User: The target is a bacterial AlpA family transcriptional regulator, and the binder is a nanobody.
Target sequence: MARTLHFNQSNPIPGTGFLRLAQIVGDVKQEIPPLLPISKTAWYNGVKSGIYPKPIQLNPRTTVYKVEDIKALIERLSSQQA
Starting binder: QVQLQESGGGLVQAGGSLRLSCAASGSLSLILSMGWYRQAPGKQRELVAAILIFGTIYYANSVKGRFTISRDNAANTVYLQMNSLKPEDTAVYYCNVQDIDRRSRLVEYWGQGTQVTVSS

Here is the predicted structure of the unmutated complex.
Amino acid sequence: MARTLHFNQSNPIPGTGFLRLAQIVGDVKQEIPPLLPISKTAWYNGVKSGIYPKPIQLNPRTTVYKVEDIKALIERLSSQQA
Amino acid sequence: QVQLQESGGGLVQAGGSLRLSCAASGSLSLILSMGWYRQAPGKQRELVAAILIFGTIYYANSVKGRFTISRDNAANTVYLQMNSLKPEDTAVYYCNVQDIDRRSRLVEYWGQGTQVTVSS
């Protein structure tokens, strides 16, 4: 049996079904690389226009995106690559 | 179930080179990133380098120009070529894989870590 340390598929539900903006477009101050090659400004414009998923307000100070919606976006963007 | 198989660590003199590898196997679904973190004694774990799903490559400022990350997509394997090593690079290096599973949940996998020691 390999001694590989890894997280099981049973990650906690809170925080595993949602992403914050910084996890999508990156954050230089937090040293978070951008998952998608989309600037923060372009992201907001795309949300407004409807081409990117709308956020969910968990509370007045916490805005998140469903991982399911981001997965669908990634799959769409991947199919548009030449 | 996912397994990460790391290799390539060891002891090396300052100025030397090492190449780390990490092969991911198991039920991965949509790999968002593969990369390397490191943790020196008494320090917080820090991101060293990562390759993200659309090809973006990240390097920590402290390793830019000296380290090169690469990925073999067919083998789900990520490599870290570490050149011009300094004593400050001494740490346990951890492979990290972020995946969105079939239930649309963000899952993070970590290797056991491999020791890199750079002597002056």
């Amino acid at each position: 049996m390999a001694r590989t340390l890894h997280f099981n598929q049973s990650n906690p539900i809170p925080g595993t079904g949602f992403l914050r903006l910084a996890q999508i477009v990156g954050d230089v101050k937090q040293e978070i690389p951008p998952l998608l090659p989309i600037s923060k400004t372009a992201w907001y414009n795309g949300v407004k226009s409807g081409i990117y998923p709308k956020p969910i307000q968990l509370n007045p100070r916490t805005t998140v995106y469903k991982v399911e919606d981001i997965k669908a976006l990634i799959e769409r963007l991947s199919s548009q690559q030449a | 179930q996912v397994q990460l198989q790391e290799s390539g660590g060891g002891l090396v003199q300052a100025g030397g080179s090492l190449r780390l590898s990490c092969a991911a196997s198991g039920s991965l679904s949509l790999i968002l990133s593969m990369g390397w973190y490191r943790q020196a004694p008494g320090k917080q774990r820090e991101l060293v380098a990562a390759i993200l799903i659309f090809g973006t490559i990240y390097y920590a400022n402290s390793v830019k120009g000296r380290f090169t990350i690469s990925r073999d997509n067919a083998a789900n394997t990520v490599y870290l070529q570490m050149n011009s090593l300094k004593p400050e690079d001494t740490a346990v290096y951890y492979c990290n894989v972020q995946d969105i599973d079939r239930r649309s949940r963000l899952v993070e996998y970590w290797g056991q870590g491999t020791q890199v020691t750079v002597s002056s």
Where do they meet?

Advisor: The site combines a hydrophobic target loop, P33 to P37, with helical residues including T16, V67, K71 and I74. The binder's CDR2 covers the loop, CDR1 reaches target L35 and I74, and CDR3 lies against target T16, V67, E68 and K71. Numbering is sequential along each chain, without an antibody scheme. All structures and binding changes here are computed predictions, not observations.

User: Tell me whether the binder substitutions S29->T and F54->I affect binding.

Advisor: They seem to: predicted binding weakens sharply. Binder S29 only grazes target K71, but F54 rests against target L36, P37, I74 and L77, bridging loop and helix. The variant has no reliable pose. Losing the ring is the likelier cause, though this step doesn't isolate it. The starting binder remains the working design.

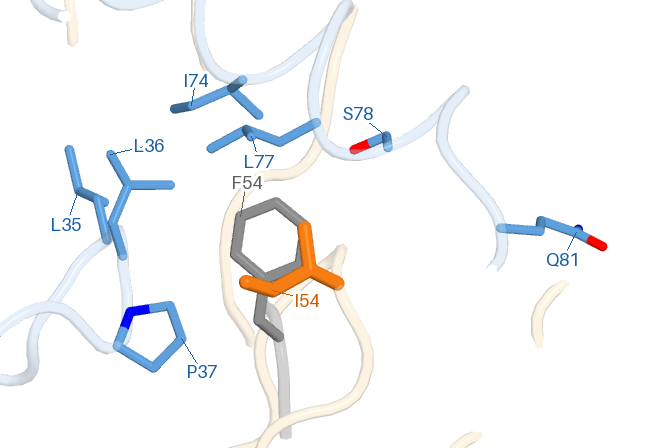
F54->I near target L36, P37, I74 and L77, with the old side chain gray, the new one orange and target residues blue. Throughout, dashed lines are the polar contacts of just the one model drawn; only those that persist from model to model count as bonds in the text.

User: Give me a call on L32->E, L52->I and I100->K: keep, cut, or indifferent?

Advisor: Cut; modelled binding is far worse. Binder L32 and L52 normally cover the target loop, and I100 meets target V67 and K71. The variant can't be placed with confidence, perhaps because burying new charges against greasy surfaces is costly.

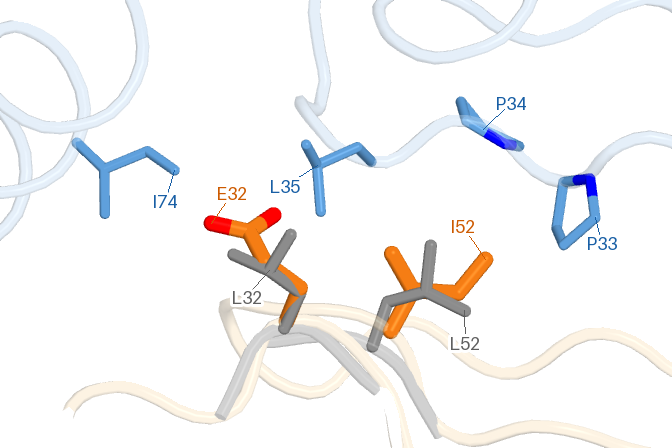
L52->I and L32->E, overlaid on the earlier pose, near target P33, P34, L35 and I74.

User: With S33->Q and Q98->L, does the binder hold onto the target as well as before?

Advisor: Yes, and it is predicted to hold better, so this becomes the working design. Neither old residue has a steady contact. Now binder Q33 brushes target P33, and L98 meets target F7, a suitable nonpolar partner. The binder shifts, bringing its Y37 and W110 against target H6 and its L106 against target L5. Engaging more of the target's N-terminal stretch may explain the gain.

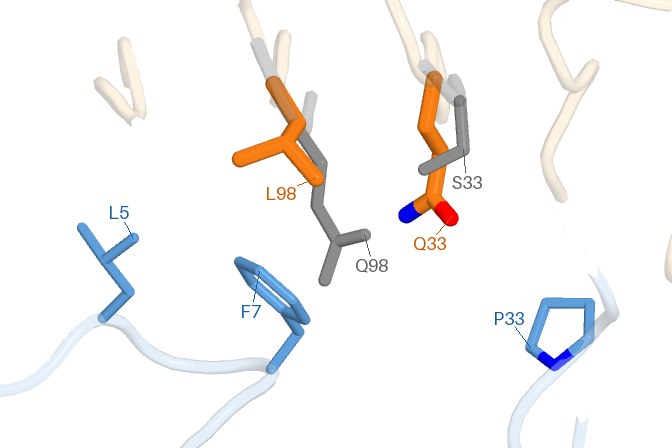
Q98->L and S33->Q with target L5, F7 and P33.

User: Do F54->D, L106->N and E108->D affect binding?

Advisor: They appear to: computed binding falls steeply, so they are dropped. No dependable pose emerges. Aspartate puts a charge in the hydrophobic spot held by binder F54, and asparagine replaces a leucine lying on target L5, L19 and V67. Shortening binder E108 could also break its hydrogen bond to the backbone of target H6.

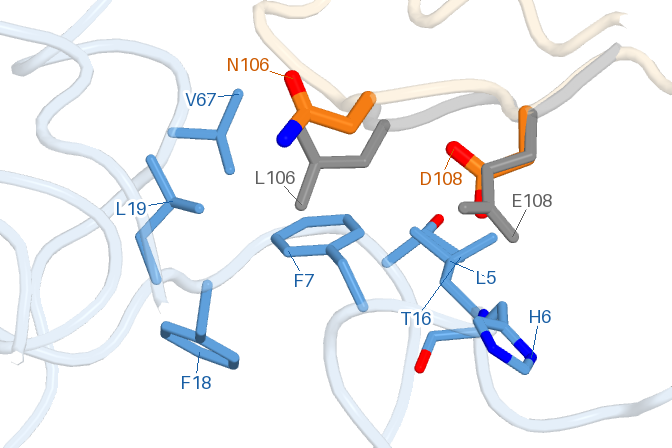
L106->N and E108->D, overlaid on the earlier pose, near target L5, H6, L19 and V67.

User: What's your call on I100->Y with R105->H?

Advisor: Cut; predicted binding worsens greatly. Binder I100 fits against target V67 and K71, while R105 only skims target T16 and V67. The variant's placement is uncertain. Tyrosine may be too bulky here, but the histidine could contribute too.

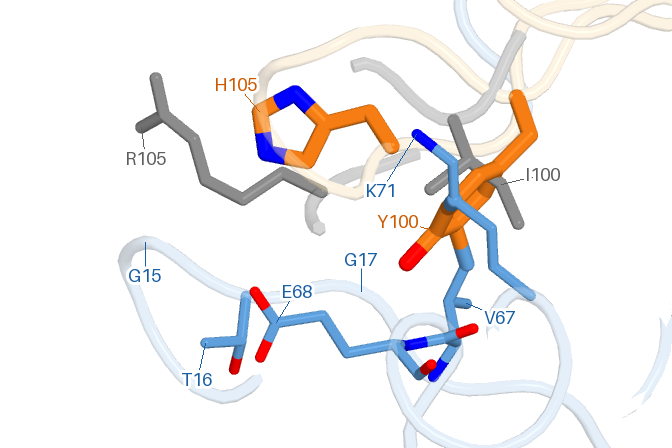
I100->Y and R105->H beside target T16, V67, E68 and K71.

User: Does a variant with L30->P, R102->K and L106->I hold on as well?

Advisor: No, it is expected to hold far less well. Binder P30 loses leucine's contacts with target K71 and I74, and K102 loses a faint one with K71. Binder I106 keeps target L19 and V67 but leaves L5, and its backbone hydrogen bond moves from target T16 to G15. In the shifted pose, binder L52 and Y58 leave target P33, and the backbone hydrogen bond from binder D101 to target K71 disappears.

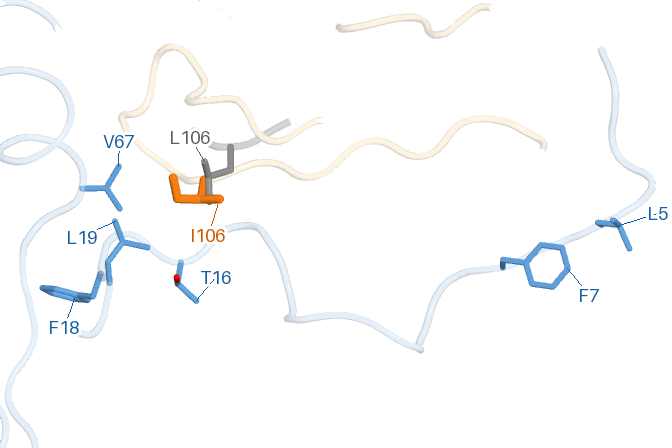
L106->I among target L5, T16, L19 and V67.

User: Tell me whether Y58->W affects binding.

Advisor: It seems to: predicted binding improves, and W58 joins the working design. Tyrosine rests on target P33, whereas tryptophan covers both P33 and E31. Its broader ring plausibly suits this loop, since aromatic faces pair well with proline. The gain comes even though binder L106 and E108 lose touch with target L5.

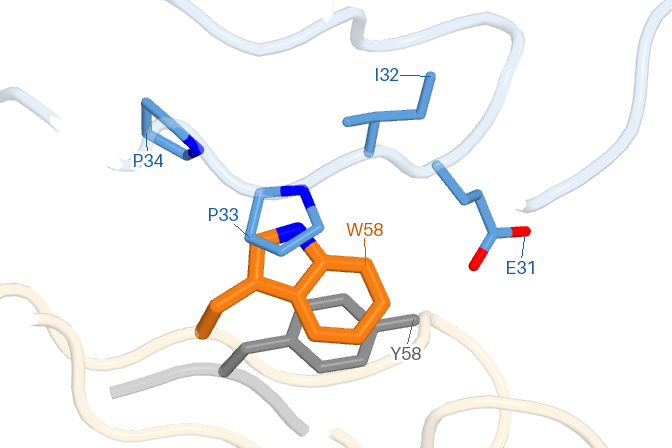
Y58->W beside target E31, P33 and P34.

User: Keep, cut, or indifferent on L98->W with S104->F?

Advisor: Cut; computed binding is much worse. Binder residue 98 trades target F7 for L5, and F104 adds target K71 to serine's contact with E68. The binder moves, and its S29 gains a hydrogen bond to target K71 while D101 loses its own. Binder L47 and W58 also lose target P33 and E31, respectively. The added bulk may lever the binder out of position.

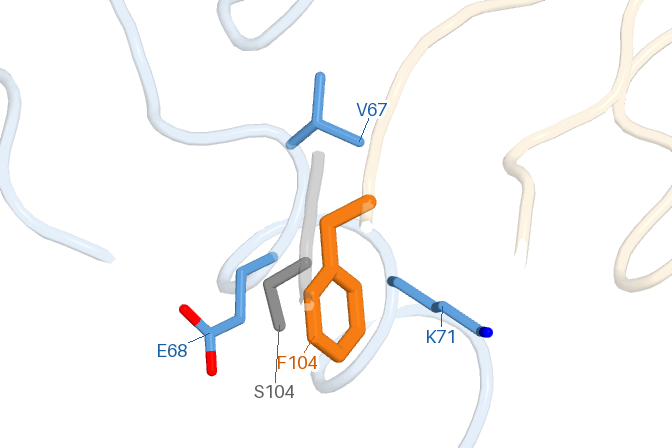
S104->F beside target V67, E68 and K71.

User: With L32->I, L52->A and T56->I, does it hold on as well as before?

Advisor: Yes, and better in the prediction, so all three enter the working design. Binder I32 keeps target L35, and A52 keeps L35 while giving up P33 and P34. Binder I56 settles on target P34 and P37, which threonine only grazes. As the pose adjusts, binder Q33 reaches target L35, A50 reaches P33, and F54 reaches S78. A smaller residue 52 may let the loop nestle against a greasier residue 56, though no substitution earns the credit alone.

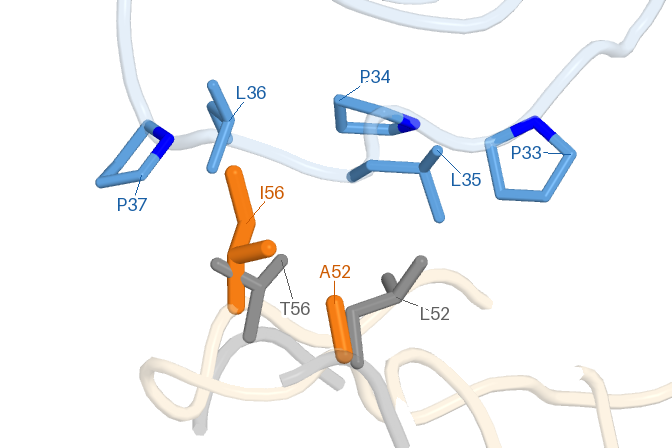
L52->A and T56->I along target P33 to P37.

User: Does F54->Y make a difference?

Advisor: It seems to: modelled binding weakens greatly, so phenylalanine stays. Tyrosine retains target L36, P37 and L77 and reaches Q81. However, nonpolar contact with target I74 and S78 gives way to hydrogen bonds with both backbones and the S78 side chain. Those bonds apparently don't repay the cost of fitting a hydroxyl here and stripping away its water.

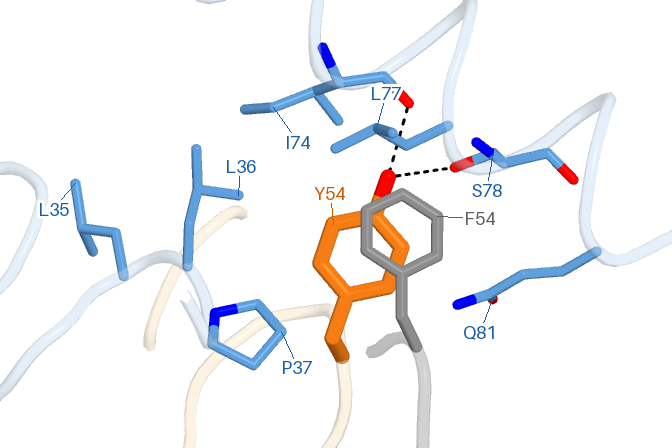
F54->Y among target L36, P37, I74, L77, S78 and Q81.

User: Give me a call on L30->T, F54->V and I56->V.

Advisor: Cut; predicted binding worsens. Binder T30 leaves target I74 and merely brushes K71 and E75, while V54 keeps only target L36. The binder repositions, with V56 spanning target P34 to P37 and I32 reaching target I74, but D101 loses its hydrogen bond. The new contacts may partly compensate for the missing ring.

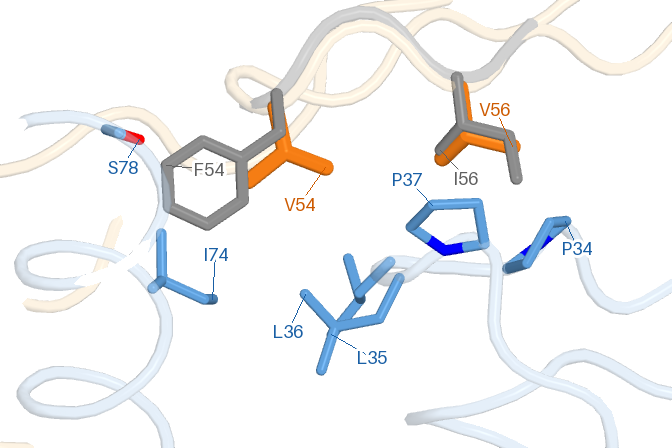
F54->V and I56->V near target P34 to P37 and I74, with the old binder overlaid on the new pose.

User: Does the Q33->R and L106->A variant hold on as well?

Advisor: No, it is predicted to hold less well. Binder R33 keeps target L35 and adds P33, and A106 preserves the backbone hydrogen bond with target T16. The cost may lie elsewhere: the pose shifts, separating binder F54 from target P37 and breaking the bond between binder D101 and target K71.

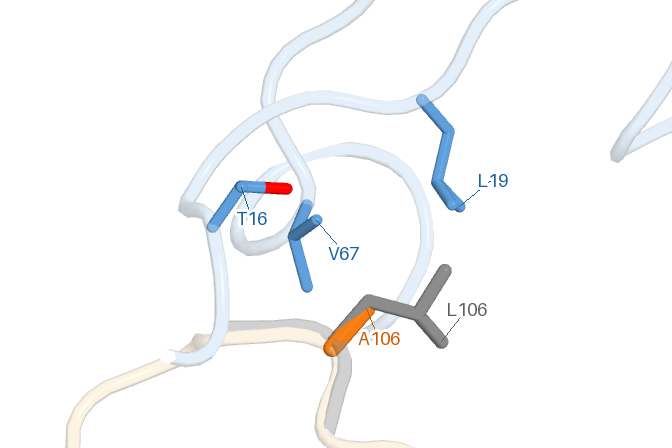
L106->A near target T16, L19 and V67, with the old binder overlaid on the new pose.

User: Tell me whether I32->V affects binding.

Advisor: It doesn't appear to: computed binding is about the same, and the working design keeps I32. Both side chains touch target L35, and a shift brings binder R105 onto target G15. This contact seems to tolerate a slightly smaller branched hydrophobe.

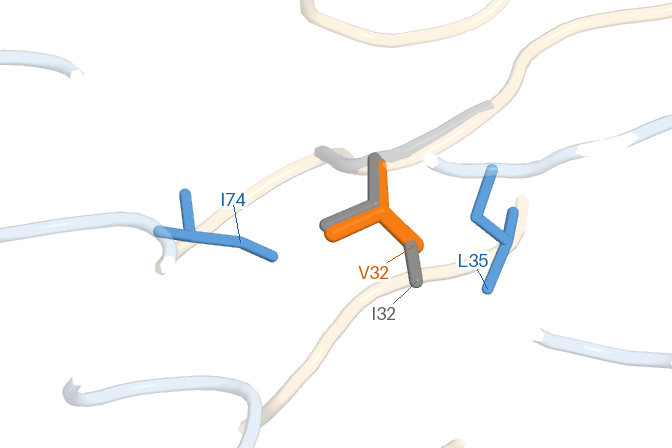
I32->V near target L35 and I74, with the old binder overlaid on the new pose.

User: Keep, cut, or indifferent on L30->I?

Advisor: Indifferent; predicted binding is flat, so L30 stays. Leucine lies on target I74, whereas isoleucine lies on K71, whose long side chain also offers nonpolar surface. The binder shifts and its L106 regains target L19. The exchanges seem to balance.

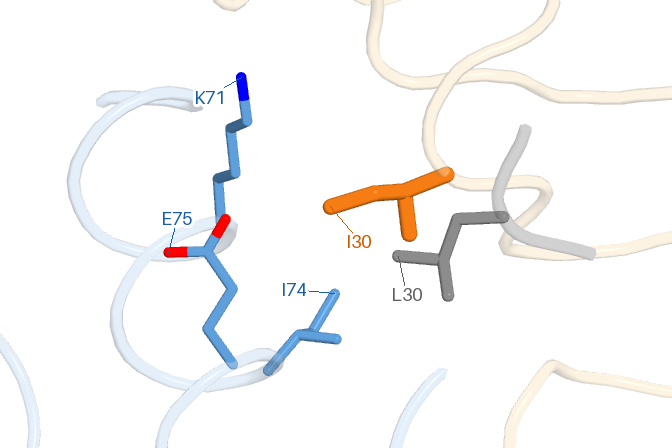
L30->I beside target K71, I74 and E75.

User: With D99->N and R105->L, does it still hold on as well?

Advisor: Yes, about as well in the prediction, and the working design is unchanged. Binder residue 99 has no steady contact in either form. L105 rests on target G15 and T16, where arginine only skims T16 and V67, and binder L106 regains target L19. The added contacts bring no evident benefit.

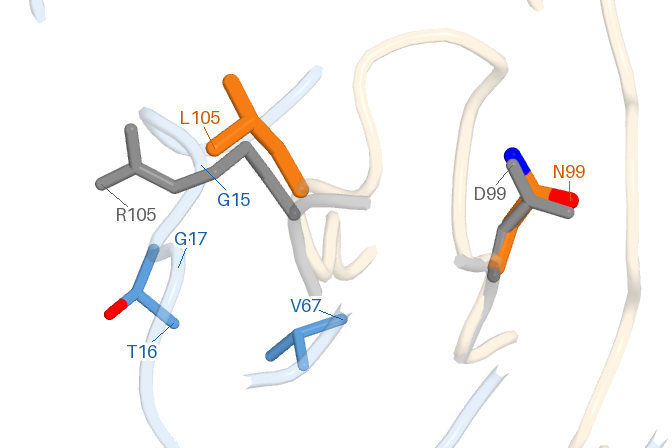
R105->L and D99->N near target G15, T16 and V67, with the old binder overlaid on the new pose.

User: Does I100->Q affect binding?

Advisor: It seems to: expected binding drops sharply, so I100 stays. Isoleucine sits against target V67 and K71, and with glutamine there is no trustworthy pose. This step changes one residue only, which suggests that the spot needs a nonpolar side chain and accepts an amide poorly.

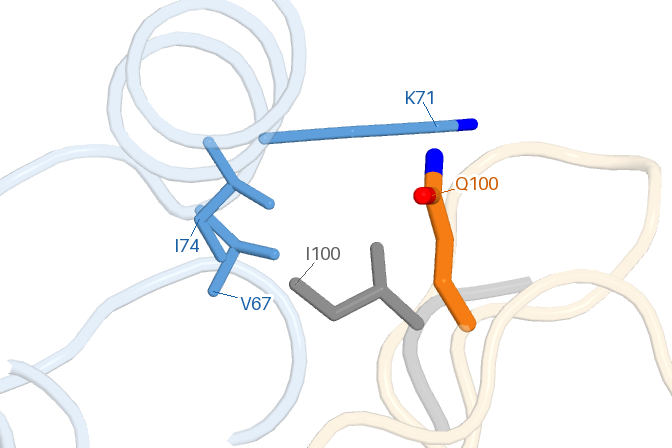
I100->Q, overlaid on the earlier pose, near target V67, K71 and I74.

User: What's the call on I53->M, F54->M and W58->I?

Advisor: Cut; modelled binding is far worse. Binder M53 firms up a marginal contact with target I74, but M54 retains only target L77, and I58 keeps target P33 while losing E31. The pose moves and binder D101 loses its hydrogen bond. Greasiness alone apparently can't replace the broad surfaces of these rings.

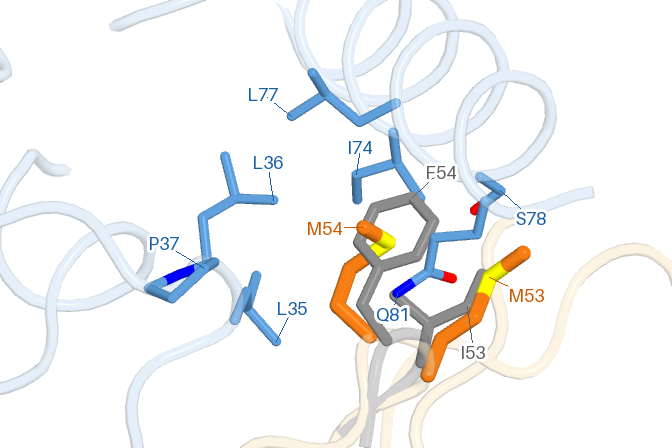
F54->M and I53->M near target L36, P37, I74 and L77, with the old binder overlaid on the new pose.

User: Does a variant with F54->N, R105->H and L106->F hold on as well?

Advisor: No, its predicted hold is much weaker. Without a credible pose, its contacts are unknown. Binder R105 has little contact to lose, and L106 bonds to target T16 through its backbone. A small polar residue in the hydrophobic seat of binder F54 is therefore the main suspect, though the new rings might also interfere.

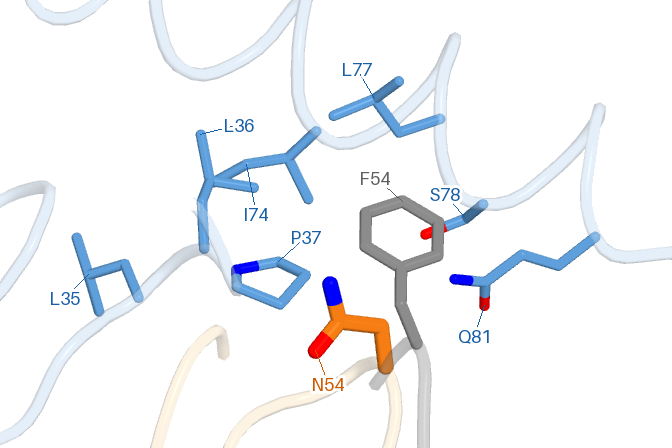
F54->N among target L36, P37, I74, L77 and S78.

User: Tell me whether S104->Y, R105->H and L106->Q affect binding.

Advisor: They seem to: computed binding weakens greatly, so they are dropped. Binder Y104 adds target K71 to E68, H105 forms a hydrogen bond with target T16, and Q106 keeps the backbone bond to T16. Those local contacts don't explain the decline. The accompanying shift might, since binder F54 leaves target P37 and binder D101 no longer bonds to target K71.

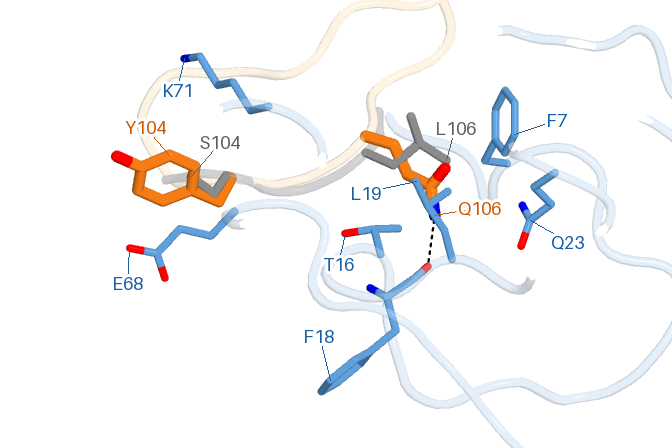
L106->Q and S104->Y near target T16, L19, E68 and K71.

User: Which design comes out best overall?

Advisor: It is the working design carrying L32->I, S33->Q, L52->A, T56->I, Y58->W and Q98->L. Its predicted binding is far better than the starting binder's, and its interface is modelled with confidence.
Final binder: QVQLQESGGGLVQAGGSLRLSCAASGSLSLIIQMGWYRQAPGKQRELVAAIAIFGIIWYANSVKGRFTISRDNAANTVYLQMNSLKPEDTAVYYCNVLDIDRRSRLVEYWGQGTQVTVSS

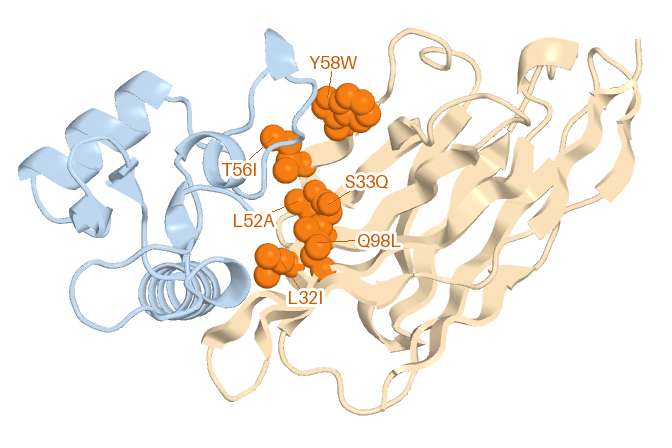
The final complex, with the target pale blue, the binder pale orange and side chains that differ from the start as orange spheres.

User: What does this target want from a binder?

Advisor: The predictions favor closely fitted nonpolar side chains. The clearest cases are binder F54, bridging target L36 and P37 to I74, L77 and S78, and binder I100 against target V67 and K71. Along the target loop, they favor tryptophan at binder position 58 over target E31 and P33, plus the combination of a branched hydrophobe at 32, a small residue at 52 and isoleucine at 56. Binder position 30 accepts leucine or isoleucine.

They also favor a pose that preserves the backbone hydrogen bonds from binder L106 to target T16 and from binder D101 to target K71. Loss of the latter repeatedly accompanies weaker predicted binding, although no step isolates its role.

The predictions argue against added polarity at binder positions 54 and 100 and, less directly, against removing the ring at 54 or adding one at 104. Extra contacts or hydrogen bonds are not expected to help if they unsettle the central hydrophobic fit.